# A minibinder against the iron-binding protein IscA

The starting design was a 90-residue minibinder directed at IscA, an Fe-S cluster assembly iron-binding protein from Nocardioides. All structures were models, and every gain, loss or preservation of binding was computed rather than measured.

Target: MLTLTENARDILRKVPHQPELGPGAGLRISRSQAGDGVFLTSLTHAPRRGDEVLDDDGARVFLGPLAAERYDGGRLDARTDPQGRIEFVVRRAS

Starting design: LEYSAFADVPRTPDGKLPRRFLEAVVAHLVGEAPRDRFVVDEFRRDGVTYYEVTAILPDGSREPVYLIFVEDGKLRVRILNQAAVRRVAQ

The binder's N-terminal loop lay along the target's strands, while its first helix covered target Leu40 and set His28 among target Arg28, Ser30 and Ser42. Its second helix met the target's Glu20–Leu21 loop and His45. Each design below was built on, and compared with, the best so far, called the current lead. Edited positions always belong to the binder.

(1) Gln82→Arg changed a second-helix residue that rested on target Leu21, Thr44 and His45 and shared a backbone hydrogen bond with Glu20. Predicted affinity was lower. Arginine still reached target Glu20, Leu21 and His45 but lost the hydrogen bond and the Thr44 contact, suggesting that a long, charged side chain fitted this partly nonpolar site poorly.

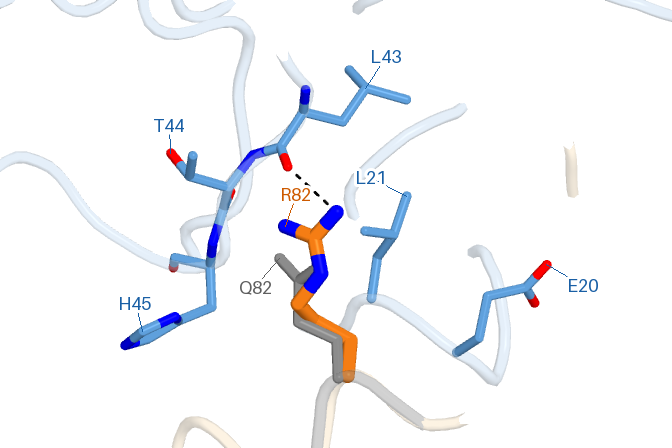
Gln82→Arg beside target Glu20, Leu21, Thr44 and His45, with the old side chain gray, the new one orange and target residues blue. Dashes in these pictures mark polar contacts in a single prediction; the text counts only contacts that most of the models share.

(2) Gln82→Met replaced the same glutamine, between target Leu21 and His45. It was predicted to strengthen binding greatly, and the design became the current lead. Methionine kept the glutamine's contacts and added target Leu43, while binder Arg86 and Gly31 gained hydrogen bonds to the target. A flexible, nonpolar chain probably suited the two leucines better than an amide.

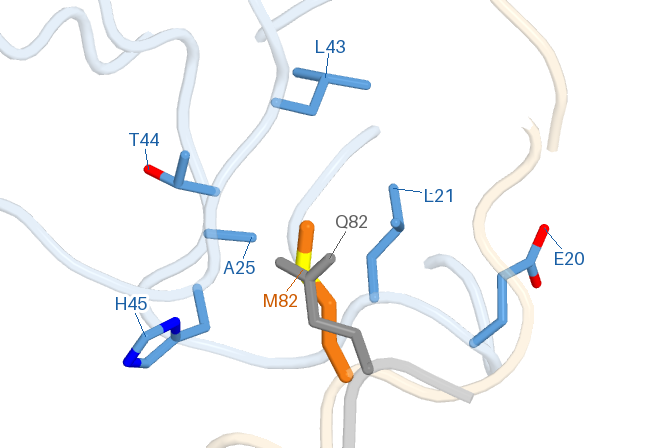
Gln82→Met among target Leu21, Leu43, Thr44 and His45.

(3) His28→Arg altered a first-helix residue that lay against target Arg28, Ile29 and Leu40 and hydrogen-bonded to Ser30 and the Arg28 backbone. The edit was predicted to weaken binding. The arginine kept the bond to target Ser30 but brought its positive charge near target Arg28, and binder Phe21 and Val25 lost touch with target Leu40. Repulsion and looser packing may both have contributed.

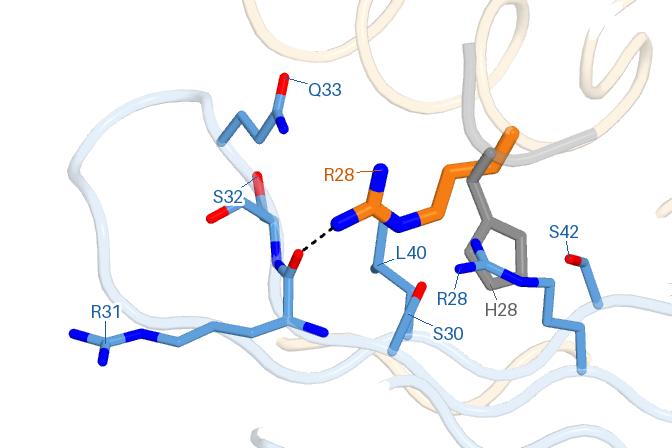
His28→Arg near target Arg28, Ser30, Arg31 and Leu40.

(4) Arg86→Met removed a second-helix side chain that hydrogen-bonded to the backbone of target Leu21, Gly22 and Pro23 and touched Gly22 and His45. Predicted affinity decreased. Only the contact with target His45 survived, presumably because methionine has no donors to offer the loop's carbonyl oxygens.

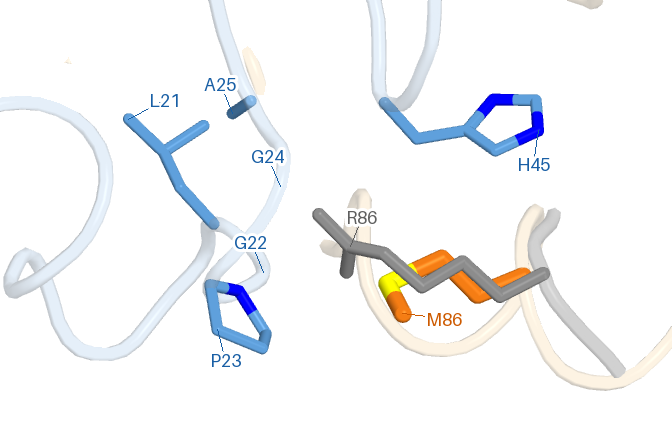
Arg86→Met beside the target's Leu21–Ala25 loop and His45.

(5) Ala24→Ile enlarged a first-helix residue that sat against target Ala34. The edit was predicted to be tolerated, with binding about unchanged, and was not carried forward. Isoleucine only grazed target Ser32, Ala34 and Leu40, so its extra bulk apparently found little to grip.

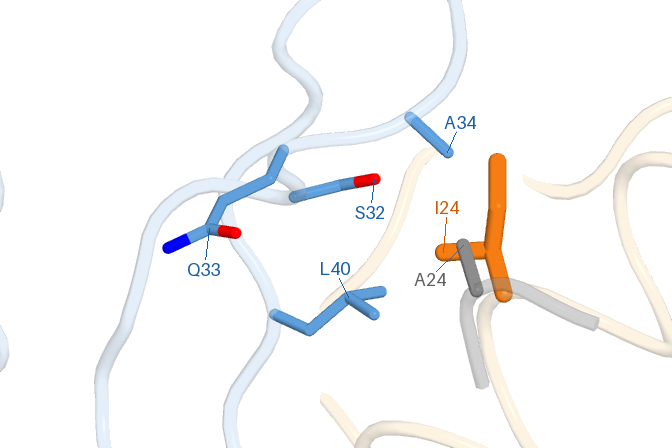
Ala24→Ile near target Ser32, Ala34 and Leu40.

(6) In Ala7→Phe/Arg20→Ser/Glu32→Trp, the alanine had skimmed target Val38–Leu40, the arginine had hydrogen-bonded to the target Ala34 backbone, and the glutamate had formed a salt bridge with target Arg49. This design was a much poorer predicted binder. Both aromatic rings made broad new contacts, but the hydrogen bond and salt bridge disappeared. Added surface seemingly failed to repay the lost polar pairings, although no single edit could be blamed.

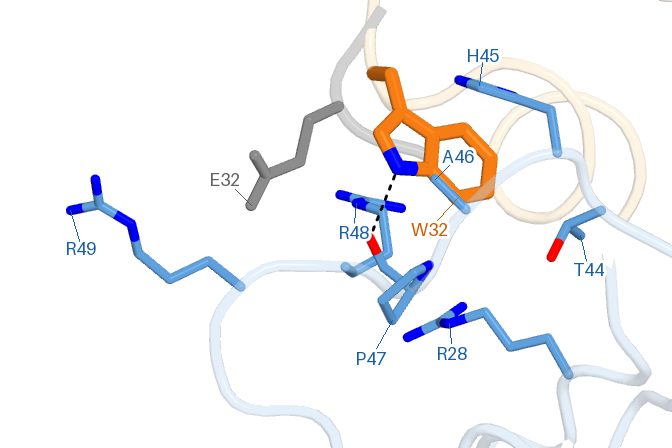
Glu32→Trp beside target Arg28 and the stretch from Thr44 to Arg49.

(7) Arg86→Ile put a branched side chain in place of the arginine that held the target's Leu21–Pro23 backbone. Predicted affinity fell. Like methionine, isoleucine touched only target His45, and binder Met82 also lost target Leu43. The two substitutions together pointed to the value of arginine's hydrogen bonds.

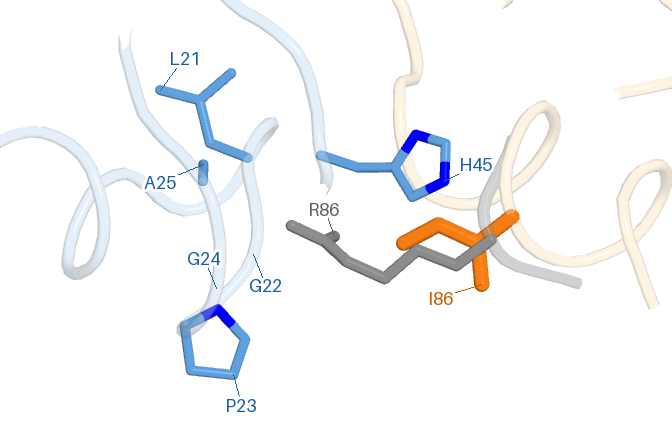
Arg86→Ile between the target's Leu21–Ala25 loop and His45.

(8) Glu2→Phe/His28→Arg/Leu80→Ala changed a glutamate lying on target Arg85, the histidine bonded to target Ser30, and a leucine that brushed target Glu20. The combination was predicted to be severely damaging. Phenylalanine left target Arg85, and the new arginine, despite bonding to target Ser30 and Ser42, again sat near target Arg28. That edit had been unfavorable alone and probably explained part of the loss.

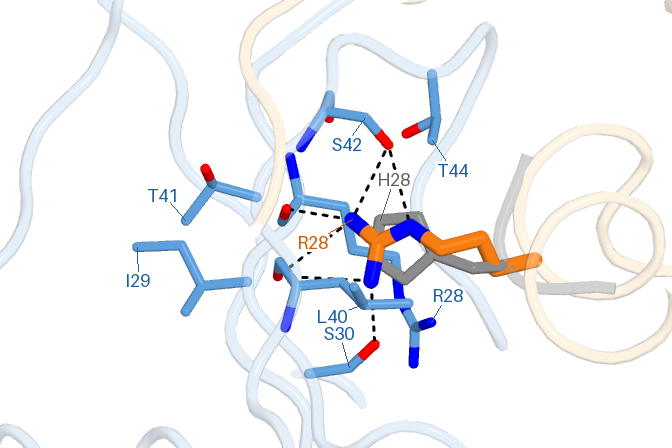
His28→Arg among target Arg28, Ser30, Leu40 and Ser42.

(9) Leu1→Ile/Gly31→Asp/Ile79→Val involved two residues packed against target Glu20 and Leu21, and a loop glycine whose backbone hydrogen-bonded to target Arg48. Predicted affinity was lower. The shorter valine no longer reached target Leu43, isoleucine made less contact with target Glu20, and aspartate touched target Arg48 without the hydrogen bond. Any of these losses could have mattered.

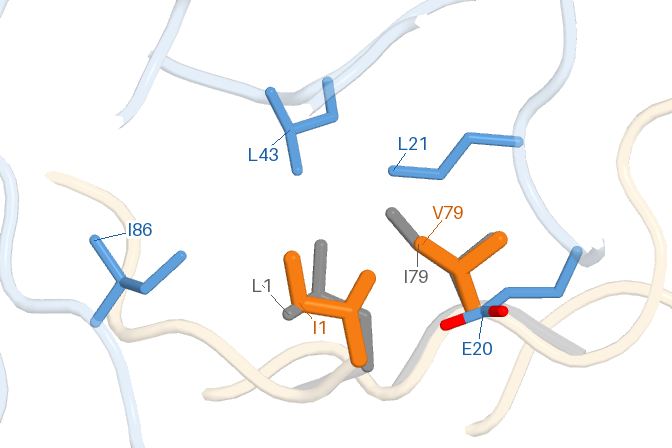
Leu1→Ile/Ile79→Val beside target Glu20, Leu21, Leu43 and Ile86.

(10) Glu2→Tyr/Glu32→Tyr/Arg76→Gln neutralized a glutamate on target Arg85, another paired with target Arg49, and an arginine close to the like charge of target Arg85. The design was predicted to weaken binding. Glutamine hydrogen-bonded to target Arg85, but binder Tyr2 left that residue and Tyr32 kept only a contact with target Arg48. Removing acids from a basic surface plausibly outweighed any relief of repulsion.

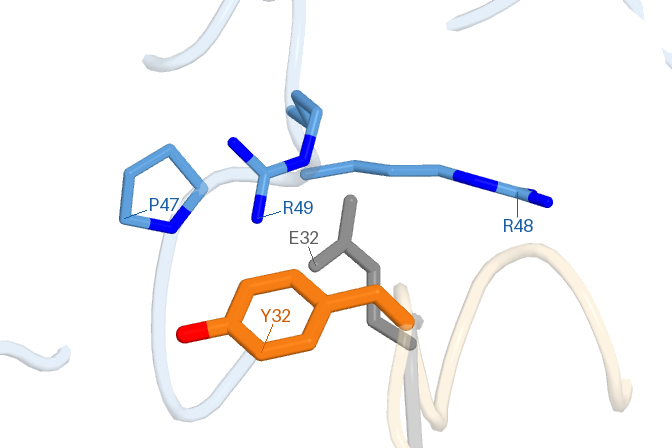
Glu32→Tyr beside target Pro47, Arg48 and Arg49.

(11) Val25→Tyr/Ala27→Leu/Met82→Glu replaced a valine on target Leu40, an alanine at the fringe of target Gln33, and the methionine against target Leu21 and Leu43. The result was a poorer predicted binder. Tyrosine gained a hydrogen bond to the target Thr41 backbone, and glutamate bonded to target His45 but lost Leu43. A charge at position 82 may again have been costly, though the edits were not separated.

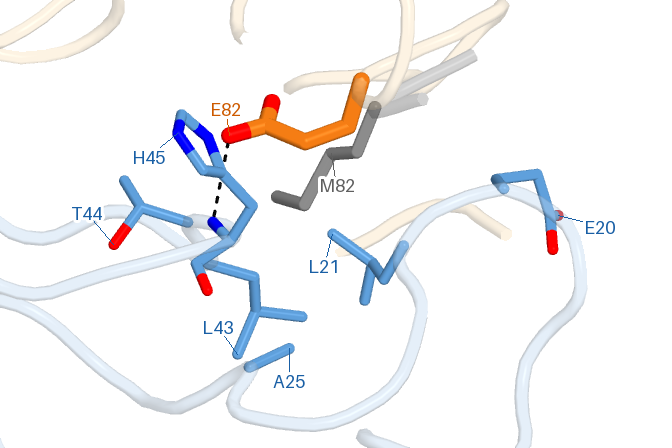
Met82→Glu among target Leu21, Leu43, Thr44 and His45.

(12) Ser4→Asn/Phe6→Asp/Glu32→Asp changed three loop residues: a serine barely reaching target Ile86 and Phe88, a phenylalanine on target Thr41, and the glutamate paired with target Arg49. Predicted affinity increased, and this design became the current lead. Asparagine hydrogen-bonded to target Tyr71 and the Val90 backbone, while binder Asp6 and Asp32 formed salt bridges with target Arg70 and Arg48, respectively. The gain likely reflected better polar pairing, but belonged to the set as a whole.

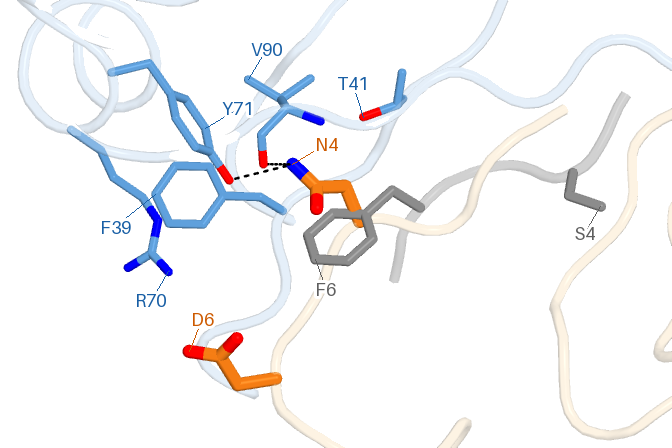
Ser4→Asn/Phe6→Asp near target Thr41, Arg70, Tyr71 and Val90, with the old binder laid onto the new pose.

(13) In Ala5→Phe/Arg20→Trp/Arg76→Gln, the alanine had grazed target Phe39, Arg20 had bonded to the target Ala34 backbone, and Arg76 had lain near target Arg85. The edits were predicted to be damaging. Phenylalanine covered target Leu40–Ser42, glutamine scarcely met target Arg85, and tryptophan rested on target Ala34 and Gly35 without the hydrogen bond. Binder Ala24 and His28 also shed contacts, suggesting a less well seated first helix.

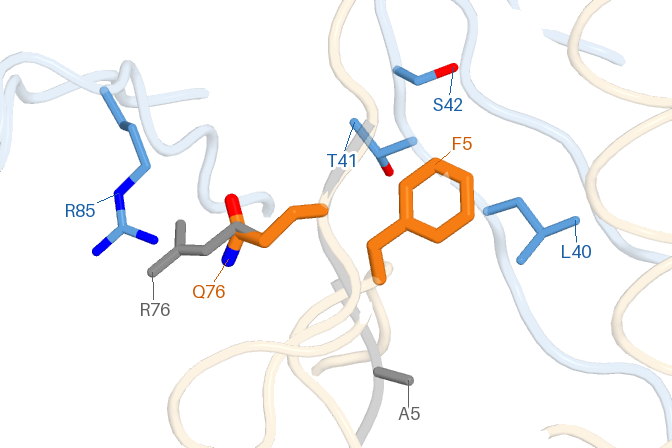
Ala5→Phe/Arg76→Gln near target Leu40, Thr41, Ser42 and Arg85, with the old binder laid onto the new pose.

(14) Arg86→Ile was tried on the current lead, where the arginine still bonded to the target's Leu21–Pro23 backbone. Predicted affinity decreased sharply. Isoleucine now lay against target Gln18, Glu20 and Leu21, and binder Met82 lost its backbone hydrogen bond to target Glu20. The arginine appeared to help position the second helix.

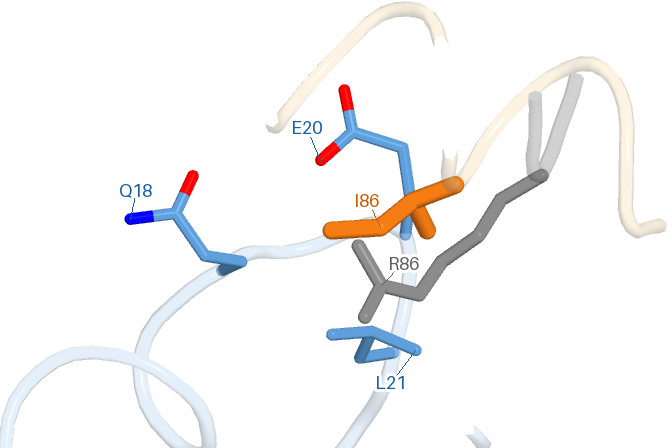
Arg86→Ile near target Gln18, Glu20 and Leu21, with the old binder laid onto the new pose.

(15) Tyr3→Ile shrank an N-terminal residue that by then lay on target Val38 and Leu40. The edit was predicted to be advantageous and was kept in the current lead. Isoleucine touched only target Val38, but binder Glu2 and Asn4 gained backbone hydrogen bonds with target Thr41 and Phe39, respectively. A smaller, β-branched residue probably helped the segment pair with the target's strand.

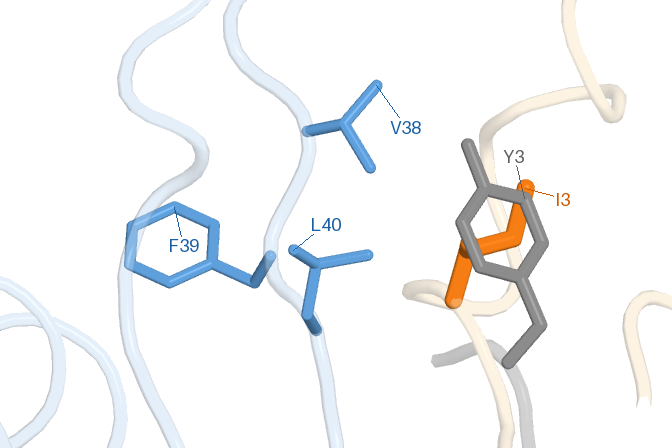
Tyr3→Ile beside target Val38, Phe39 and Leu40.

(16) Gly31→Glu added a side chain to a loop residue now only in passing contact with target Arg48. Predicted affinity was far lower. Glutamate hydrogen-bonded to target Thr44, His45 and Arg48, yet binder Arg86 lost its bonds to target Gly22 and Pro23. That loss, or strain from replacing a flexible glycine, might have been responsible, since the new contacts did not explain the result.

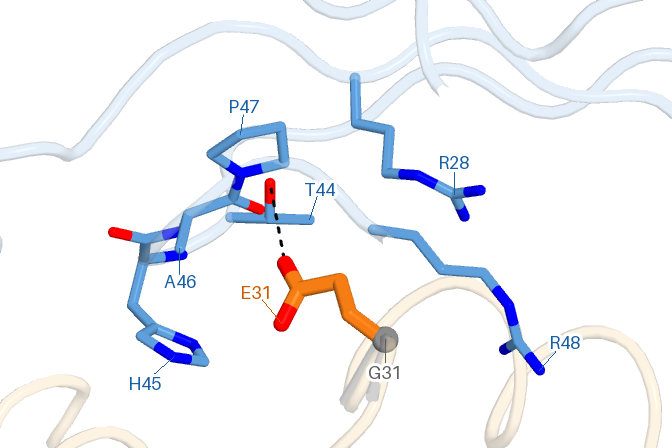
Gly31→Glu near target Thr44, His45 and Arg48.

(17) Leu1→Phe/Ala24→Leu/Arg76→Trp enlarged residues that rested on target Ser42, Ser32–Ala34 and Arg85, respectively. The design was a poorer predicted binder. Phenylalanine moved to target Leu21 and Leu43, leucine lost target Gln33, and tryptophan stayed on target Arg85. The backbone bonds to target Phe39 and Thr41 vanished, perhaps because the N-terminus had been pulled away, though no edit was isolated.

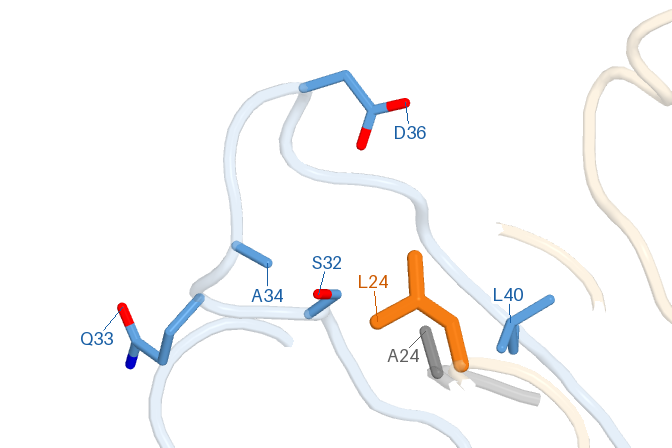
Ala24→Leu near target Ser32, Gln33 and Ala34.

The best design overall was design 15, which carried Tyr3→Ile/Ser4→Asn/Phe6→Asp/Glu32→Asp/Gln82→Met. It was a far better predicted binder than the starting design, and its interface was modelled with confidence.

Final design: LEINADADVPRTPDGKLPRRFLEAVVAHLVGDAPRDRFVVDEFRRDGVTYYEVTAILPDGSREPVYLIFVEDGKLRVRILNMAAVRRVAQ

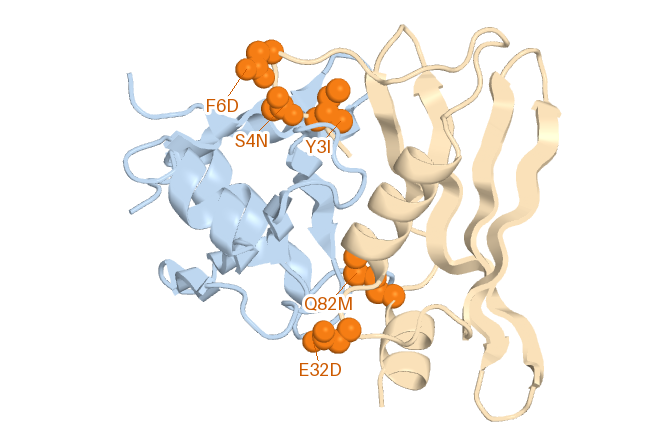
The whole final complex, with the target pale blue, the binder pale orange and side chains that differ from the start as orange spheres.

The predictions favored a flexible, nonpolar methionine at binder position 82, joining Ile79 against target Leu21 and Leu43, and an arginine at 86 to hydrogen-bond with the target's Leu21–Pro23 backbone. In the first helix they preferred histidine at 28, beside target Ser30 and Ser42, with Phe21 and Val25 left covering target Leu40. They also favored isoleucine at 3, in an N-terminus paired with target Phe39 and Thr41, and, as a group, asparagine at 4 and aspartates at 6 and 32, the acids facing target Arg70 and Arg48.

The same predictions argued against charge at binder position 82, a nonpolar residue at 86, arginine at 28 and replacing Gly31 with an acid. Extra bulk at 24 brought no benefit, and every design that introduced aromatic rings fared worse, although always with several edits at once. New contacts were generally not predicted to help when they came at the expense of established hydrogen bonds or salt bridges.